# Side-chain substitutions in a minibinder against a Paramecium transmembrane protein

The target is a Paramecium transmembrane protein, or possibly one domain of it: MYSKTLRNISKIIYNCTQQSKDFGFDAEYLYHPQNPLNFVNGKSILYESQLFNRVRNYYILVTAFGGYVTYFSAKKLYNYQNRSLVGILFYFGILGITFRSMRNIQTQYQRLLIQIDLLPCGRKVLIQYPNIYGLTSSKQIDIATISRPKDVYEKNLQKMEHVFPIIMDMQLQYLHRNPDFIVNKEILPAVMNAKYIKVD

The starting binder has 78 residues: DLEKIVLKVAKKLGGDVSYKKIYRAISLVRLLRNNGFKLSDKEVAEIAKEILKSDDEEVLKKISKEVYEAVEKKRKAQ

This is the structural model for those sequences.
Amino acid sequence: MYSKTLRNISKIIYNCTQQSKDFGFDAEYLYHPQNPLNFVNGKSILYESQLFNRVRNYYILVTAFGGYVTYFSAKKLYNYQNRSLVGILFYFGILGITFRSMRNIQTQYQRLLIQIDLLPCGRKVLIQYPNIYGLTSSKQIDIATISRPKDVYEKNLQKMEHVFPIIMDMQLQYLHRNPDFIVNKEILPAVMNAKYIKVD
Amino acid sequence: DLEKIVLKVAKKLGGDVSYKKIYRAISLVRLLRNNGFKLSDKEVAEIAKEILKSDDEEVLKKISKEVYEAVEKKRKAQ
Repeated sequence: MYSKTLRNISKIIYNCTQQSKDFGFDAEYLYHPQNPLNFVNGKSILYESQLFNRVRNYYILVTAFGGYVTYFSAKKLYNYQNRSLVGILFYFGILGITFRSMRNIQTQYQRLLIQIDLLPCGRKVLIQYPNIYGLTSSKQIDIATISRPKDVYEKNLQKMEHVFPIIMDMQLQYLHRNPDFIVNKEILPAVMNAKYIKVD
Repeated sequence: DLEKIVLKVAKKLGGDVSYKKIYRAISLVRLLRNNGFKLSDKEVAEIAKEILKSDDEEVLKKISKEVYEAVEKKRKAQ
């Protein structure tokens, strides 16, 4: 039963709400832009990948190859006439490796950010990322939920040469390590440090 | 910082805590603090401890929902 844990947290939240101080933004967690923000269609672009189409094309090719290997291996197992135990284990091994590899590649592809936009409230960003169908999905993320992953708990993340890992709303995402993809060099770092942006 | 407190609590719990729970704790505590909830270091550690000890994903989802609702209520009450 979850009531004890939830009650303890609710008590802490309730006690913090009873403080009499003005509850506007804490200035420590608010970034004041030095350059004017430009909102077009209710968004200000912070980051835009210029390599997404090439990555999508590689993803499609790798997926097609994995599908071919899956089909071929399944066909051999279904039409198996040799009755060799070694042969059966070999094709099951190939299927297992192929499915695991395709799932890993699909997961990495879906983590790759296409674009990050600041919303006019200054508290949220709109992220765009690919989905499994080769199209894009979008999600609004509260800037406070953005975190840098730590090596001690997510091994090998800082060894990624071409991408910068970041946690957004408890989901791992990747940014390319190309500074030319950073559209707003002032605001993007502030957002990556989980600071709300003062708009006005 | 809040991240340091949560990571310290995670180390005290034996180090086998999943990364997803750790980042859930960090996100929720920061959501509260950024929106005007004055959390002491002890209160941050208590919230983190409760989140990191829970093995029930439905409890964790309800905690997240409560935090988001408290933040929205406080934003409206400005």

The binder's second helix lies across a surface that includes target Tyr29, Ala144, Thr145, Met170 and Tyr196. Its third and fourth helices meet the target's N-terminal helix, which carries Thr5, Ile9, Ile12 and Ile13.

Every structure and outcome here is computed rather than measured. Each variant is made from, and compared with, the best design so far, called the baseline.

## 1. Arginine in place of Lys62

Lys62, in the binder's fourth helix, rests against target Tyr2 and hydrogen-bonds to it. With arginine substituted, predicted affinity holds, and the baseline is unchanged. Arg62 lies against target Leu6 instead, so the two long, positive side chains may simply offer comparable contacts.

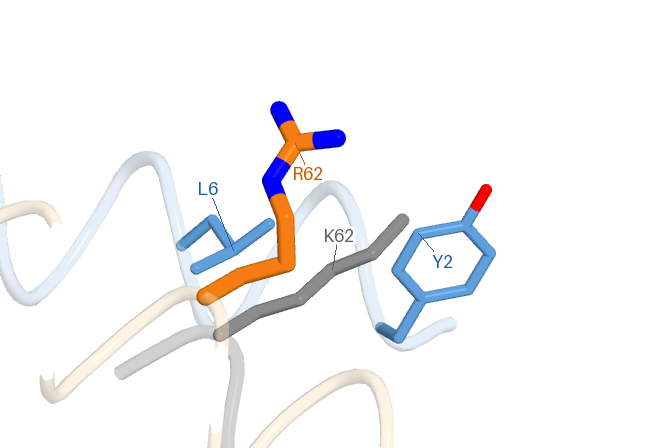
Arginine (orange) in place of binder Lys62 (gray), with target Tyr2 and Leu6 in blue. In every panel, a dashed line is a polar contact in that particular model; the text counts only contacts that most of the models share.

## 2. Glutamine in place of Tyr23

Tyr23, in the binder's second helix, touches target Pro149, Glu154 and Ile167 and hydrogen-bonds to the backbone of target Lys150. The predicted consequence for complex formation is a loss, so tyrosine stays. The variant cannot be placed reliably on the target. Glutamine can still form hydrogen bonds, but probably cannot replace the ring's broad packing surface.

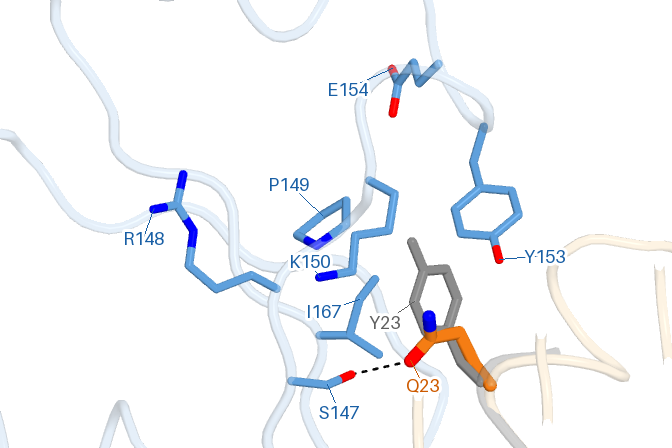
Glutamine in place of binder Tyr23, near target Pro149, Lys150, Glu154 and Ile167.

## 3. Serine in place of Leu32

Further along that helix, binder Leu32 sits against target Ile13. Compared with the baseline, the serine variant is predicted to bind worse and is dropped. Ser32 has no consistent target contact, and binder Ser27 loses its hydrogen bond to the backbone of target Thr145. Leucine's hydrophobic bulk may help seat the whole helix.

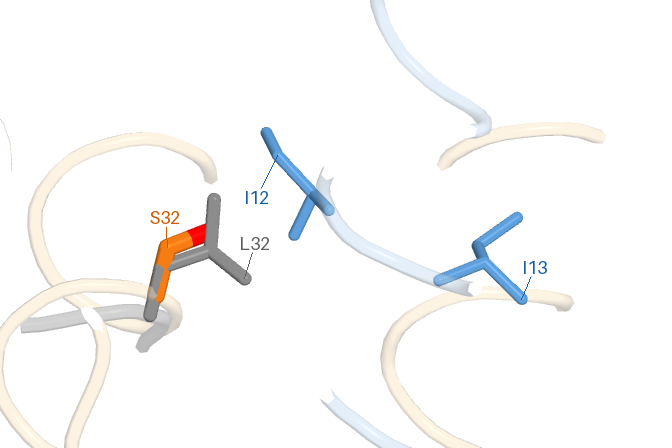
Serine in place of binder Leu32, with target Ile12 and Ile13.

## 4. Isoleucine in place of Glu46

Glu46, in the binder's third helix, leans on target Ile12. After the substitution, modelled affinity is about the same, and glutamate remains. Ile46 touches the same residue. A hydrophobic partner looks attractive for target Ile12, but glutamate's methylene groups may already supply what this contact offers.

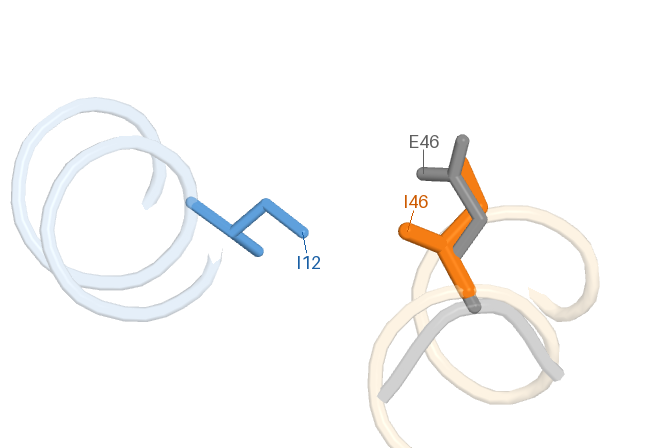
Isoleucine in place of binder Glu46, beside target Ile12.

## 5. Leucine in place of Ser27

Ser27, midway along the binder's second helix, fits against target Thr145 and hydrogen-bonds to its backbone. The computed effect on binding is a loss, and serine is retained. No dependable arrangement of the complex emerges. Leucine removes the hydroxyl and adds bulk, either of which could be costly so near the target's main chain.

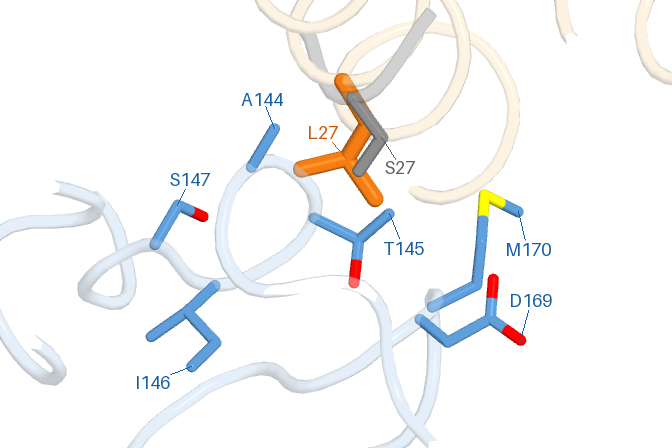
Leucine in place of binder Ser27, with target Thr145, Asp169 and Met170.

## 6. Isoleucine in place of Glu3, glutamine in place of Gly36 and aspartate in place of Glu66

In the binder, first-helix Glu3 forms a salt bridge with target Lys150, loop residue Gly36 grazes target Phe23 and Gly24, and fourth-helix Glu66 hydrogen-bonds to target Ser10. This variant's predicted binding is worse than the baseline's, and all three substitutions are discarded. Its placement is uncertain. A lost charge pair, a less flexible loop or a shorter reach could each contribute, but none is tested alone.

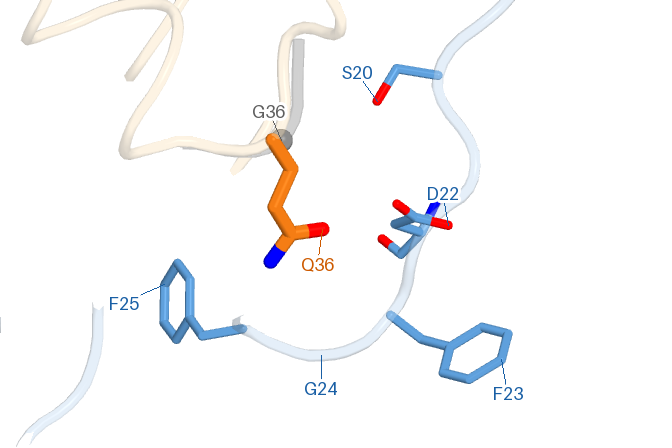
Glutamine in place of binder Gly36, near target Asp22, Phe23, Gly24 and Phe25.

## 7. Isoleucine in place of Arg33

Arg33, in the binder's second helix, lies against target Tyr29 and hydrogen-bonds to it. With isoleucine there, expected affinity stays level, so the baseline stands. Ile33 keeps the packing without the hydrogen bond, which suggests that this bond contributes little.

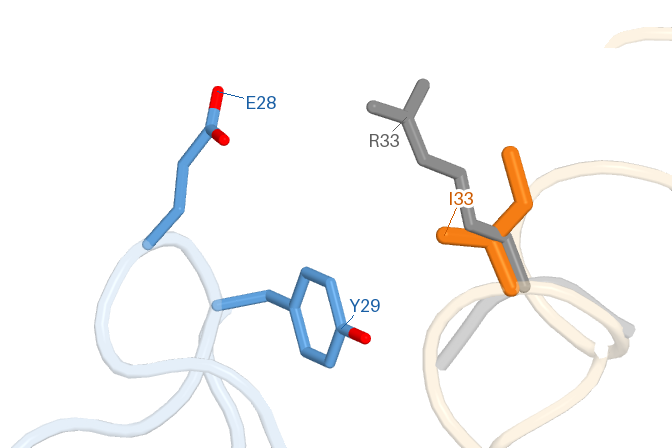
Isoleucine in place of binder Arg33, with target Glu28 and Tyr29.

## 8. Tryptophan in place of Asn35

Asn35 ends the binder's second helix and hydrogen-bonds to target Tyr196. The predicted consequence for the complex is a large loss, and asparagine stays. The variant has no trustworthy bound position. A bulky indole probably cannot fit where the small amide makes its bond.

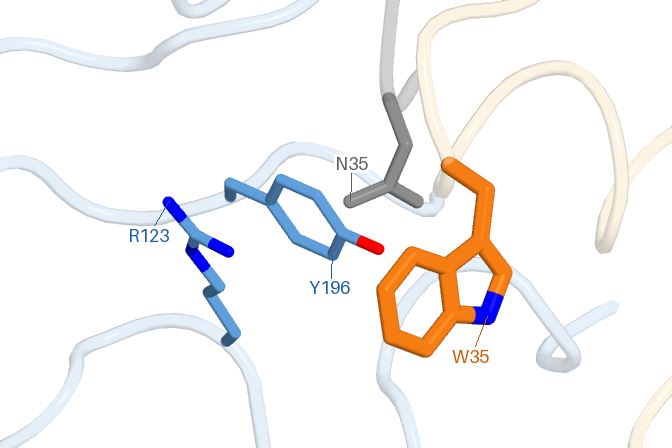
Tryptophan in place of binder Asn35, overlaid on the baseline's pose, with target Arg123 and Tyr196.

## 9. Aspartate in place of Asn34

The neighbouring binder residue, Asn34, nestles among target Tyr29, Ala144 and Tyr196. Set against the baseline, this variant is predicted to bind far worse and is rejected. Its contacts cannot be read with confidence. Aspartate is nearly the same shape as asparagine, so the likely problem is a negative charge partly buried among uncharged side chains.

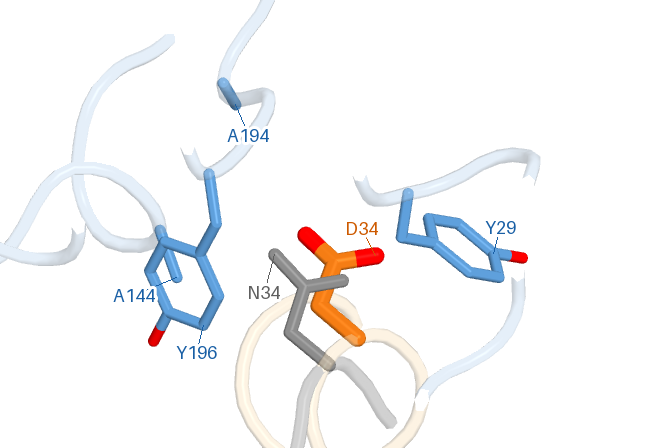
Aspartate in place of binder Asn34, among target Tyr29, Ala144, Ala194 and Tyr196.

## 10. Arginine in place of Tyr23

Binder Tyr23 still meets target Pro149, Glu154, Ile167 and the Lys150 backbone. As a result of the substitution, predicted affinity falls sharply, and tyrosine is kept. No convincing docked structure results. Arginine might in principle pair with target Glu154, but this result and the glutamine variant together suggest a preference for an aromatic ring over a flexible polar chain.

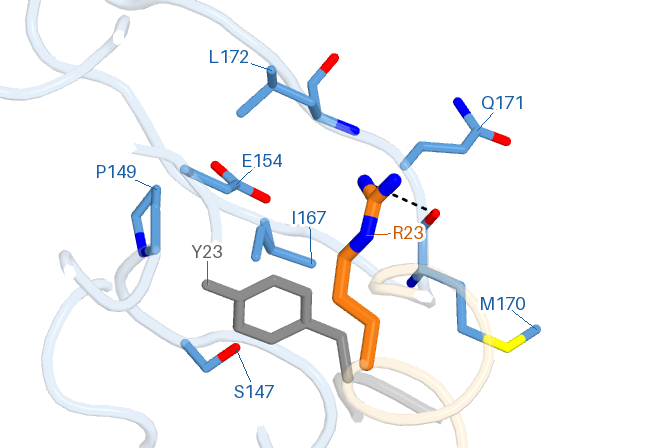
Arginine in place of binder Tyr23, near target Pro149, Glu154, Ile167 and Met170.

## 11. Glutamate in place of Ser54

Ser54, in the loop after the binder's third helix, makes no lasting contact with the target. The modelled effect on complex formation is a gain, and this variant becomes the baseline. Glu54 touches and hydrogen-bonds to target Thr5, while binder Ile51 now meets target Ile9. Glutamate's longer reach seems to secure this edge, although some contacts with target Tyr153 and Glu154 disappear.

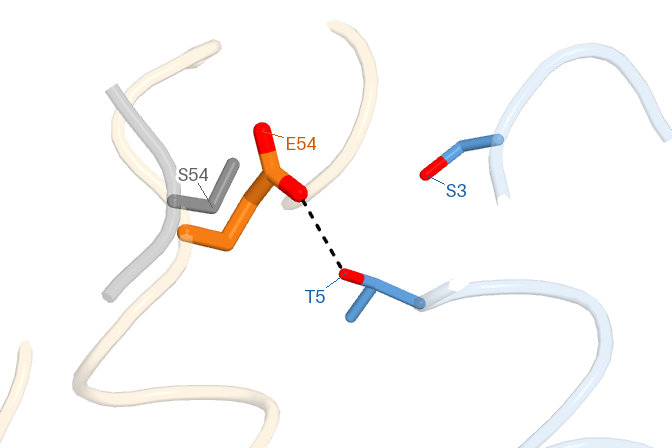
Glutamate in place of binder Ser54, with target Ser3 and Thr5.

## 12. Threonine in place of Lys53

Lys53, at the end of the binder's third helix, has no regular partner on the target. The variant's computed binding is equivalent to the baseline's, and it is not carried forward. Thr53 also stays clear of the target, which probably explains the indifference.

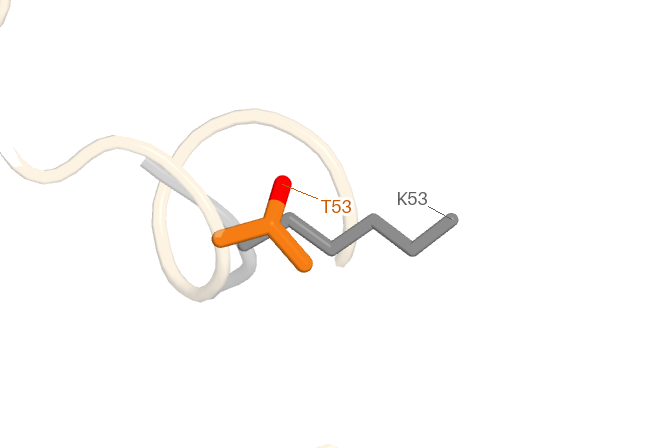
Threonine in place of binder Lys53, with no target residue near enough to draw.

## 13. Lysine in place of Arg30, histidine in place of Asn34 and asparagine in place of Glu43

Binder Arg30, in the second helix, touches target Ala144 and Ala194 and hydrogen-bonds to target Ser147 and the backbones of target Ala144 and Ile146. Binder Asn34 contacts target Tyr29 and Tyr196, and third-helix Glu43 contacts target Ile12. With the three substitutions together, predicted affinity increases, and all enter the baseline.

His34 keeps both tyrosine contacts, adds target Ala144 and Ala194, and hydrogen-bonds to the latter's backbone. Lys30 retains only the bond to target Ile146, and Asn43 still meets target Ile12. Histidine may fill its niche more fully without aspartate's negative charge, but no single substitution can be given the credit.

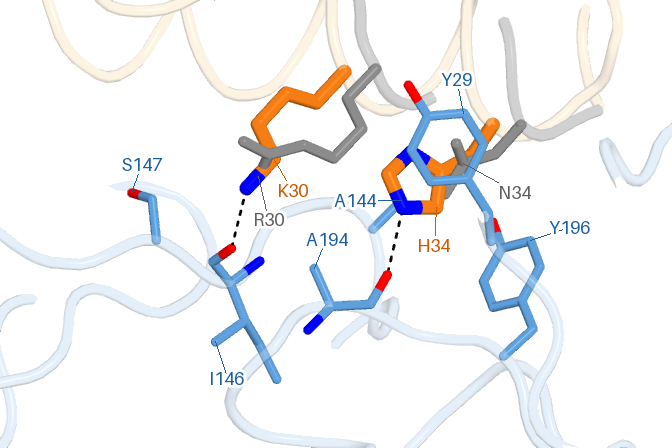
Histidine in place of binder Asn34 and lysine in place of binder Arg30, with target Tyr29, Ala144, Ile146, Ala194 and Tyr196.

## 14. Serine in place of Leu32, on the current baseline

Binder Leu32 now only brushes target Ile13. The predicted consequence for binding is a large loss, so leucine remains. Ser32 brushes the same residue, so the direct contact does not explain the result. Elsewhere, binder Tyr19 and Tyr23 lose hydrogen bonds to the target backbone while new contacts form around target Met170, again suggesting that leucine helps position the second helix.

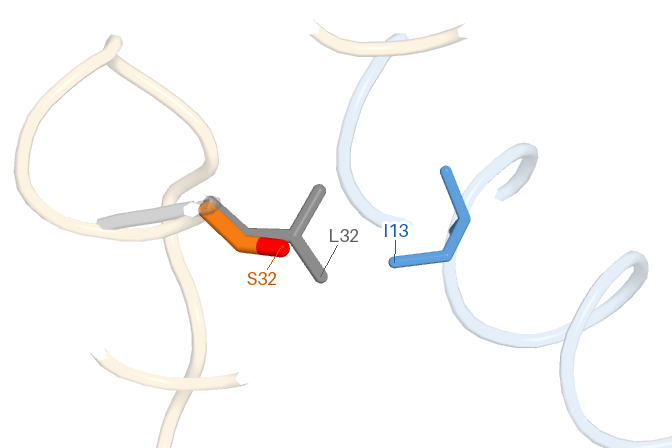
Serine in place of binder Leu32, beside target Ile13.

## 15. Proline in place of Arg75

Arg75, late in the binder's fourth helix, forms a salt bridge with target Asp142, hydrogen-bonds to target Tyr196, and lies against target Arg123 despite their like charges. The proline variant is predicted to bind far worse than the baseline and is set aside. How it would sit is unclear. Proline can supply neither polar interaction and probably also distorts the helix.

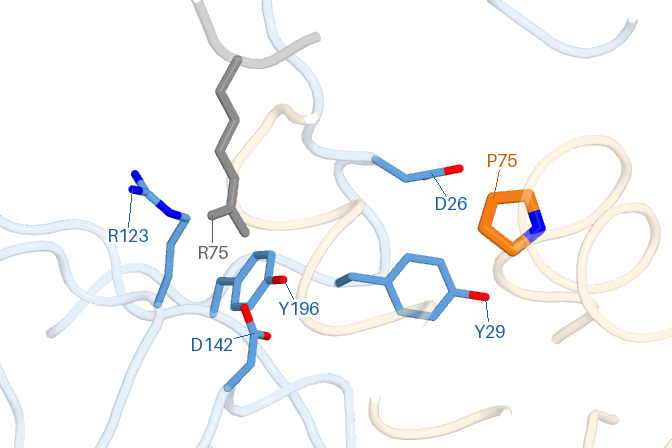
Proline in place of binder Arg75, overlaid on the baseline's pose, with target Arg123, Asp142 and Tyr196.

## 16. Glutamine in place of Glu50

Glu50, in the binder's third helix, rests on target Asn8 and Ile9 and hydrogen-bonds to the former. As a result of the substitution, modelled affinity rises, and Gln50 joins the baseline. Its partners are unchanged, so they alone do not explain the gain. A neutral amide may be easier to bury beside target Ile9. Distant contacts also shift, with binder Tyr19 gaining a hydrogen bond to the backbone of target Tyr153.

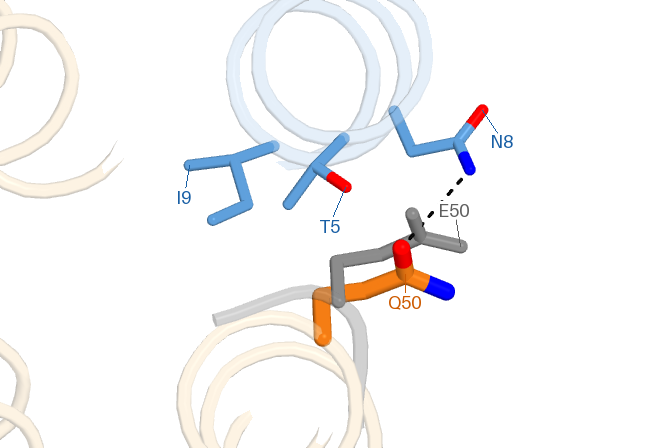
Glutamine in place of binder Glu50, with target Thr5, Asn8 and Ile9.

## 17. Leucine in place of Ser27, on the current baseline

Binder Ser27 now touches target Thr145, Asp169 and Met170, hydrogen-bonding to the backbones of the threonine and methionine. The computed effect on complex formation is a large loss, and serine stays. Leu27 touches the same residues but forms neither bond. As with the earlier leucine variant, hydrophobic bulk appears a poor replacement for a small hydroxyl that satisfies the target's backbone.

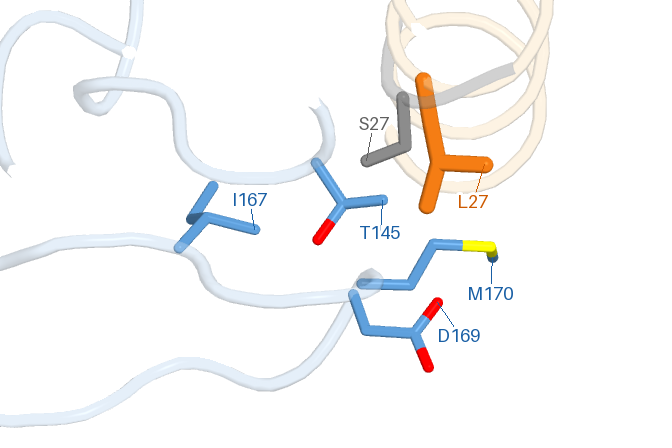
Leucine in place of binder Ser27, among target Thr145, Ile167, Asp169 and Met170.

## The resulting design and what the target wants

The best design overall carries Lys30, His34, Asn43, Gln50 and Glu54, and is predicted to bind far better than the starting binder, with a confidently modelled interface.

Its sequence is: DLEKIVLKVAKKLGGDVSYKKIYRAISLVKLLRHNGFKLSDKNVAEIAKQILKEDDEEVLKKISKEVYEAVEKKRKAQ

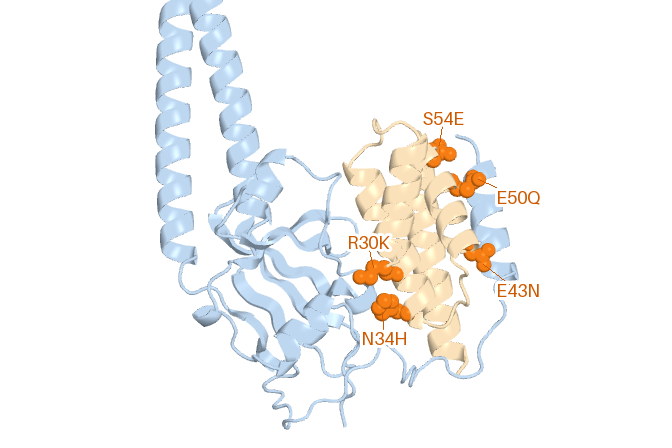
The whole final complex, with the target in pale blue, the binder in pale orange and side chains that differ from the start as orange spheres.

The predictions favor an interface carried by the binder's second helix. It does best with an aromatic tyrosine at position 23 against target Ile167, a small hydrogen-bonding serine at 27 against the target backbone, a hydrophobic leucine at 32 near target Ile13, and a compact amide at 35 for target Tyr196. Position 34 accepts asparagine or histidine, although histidine is favored only as tested, together with Lys30 and Asn43. In the fourth helix, the predictions support keeping binder Arg75 opposite target Asp142, though proline is the only alternative tried.

Along the target's N-terminal helix, they favor a neutral amide at binder position 50 and a glutamate at 54, long enough to reach target Thr5. Binder positions 33, 46, 53 and 62 each tolerate the one replacement tried, without predicted benefit.

The predictions argue against flexible polar side chains at binder position 23, bulk at 27 or 35, a small polar residue at 32, negative charge at 34 and proline at 75.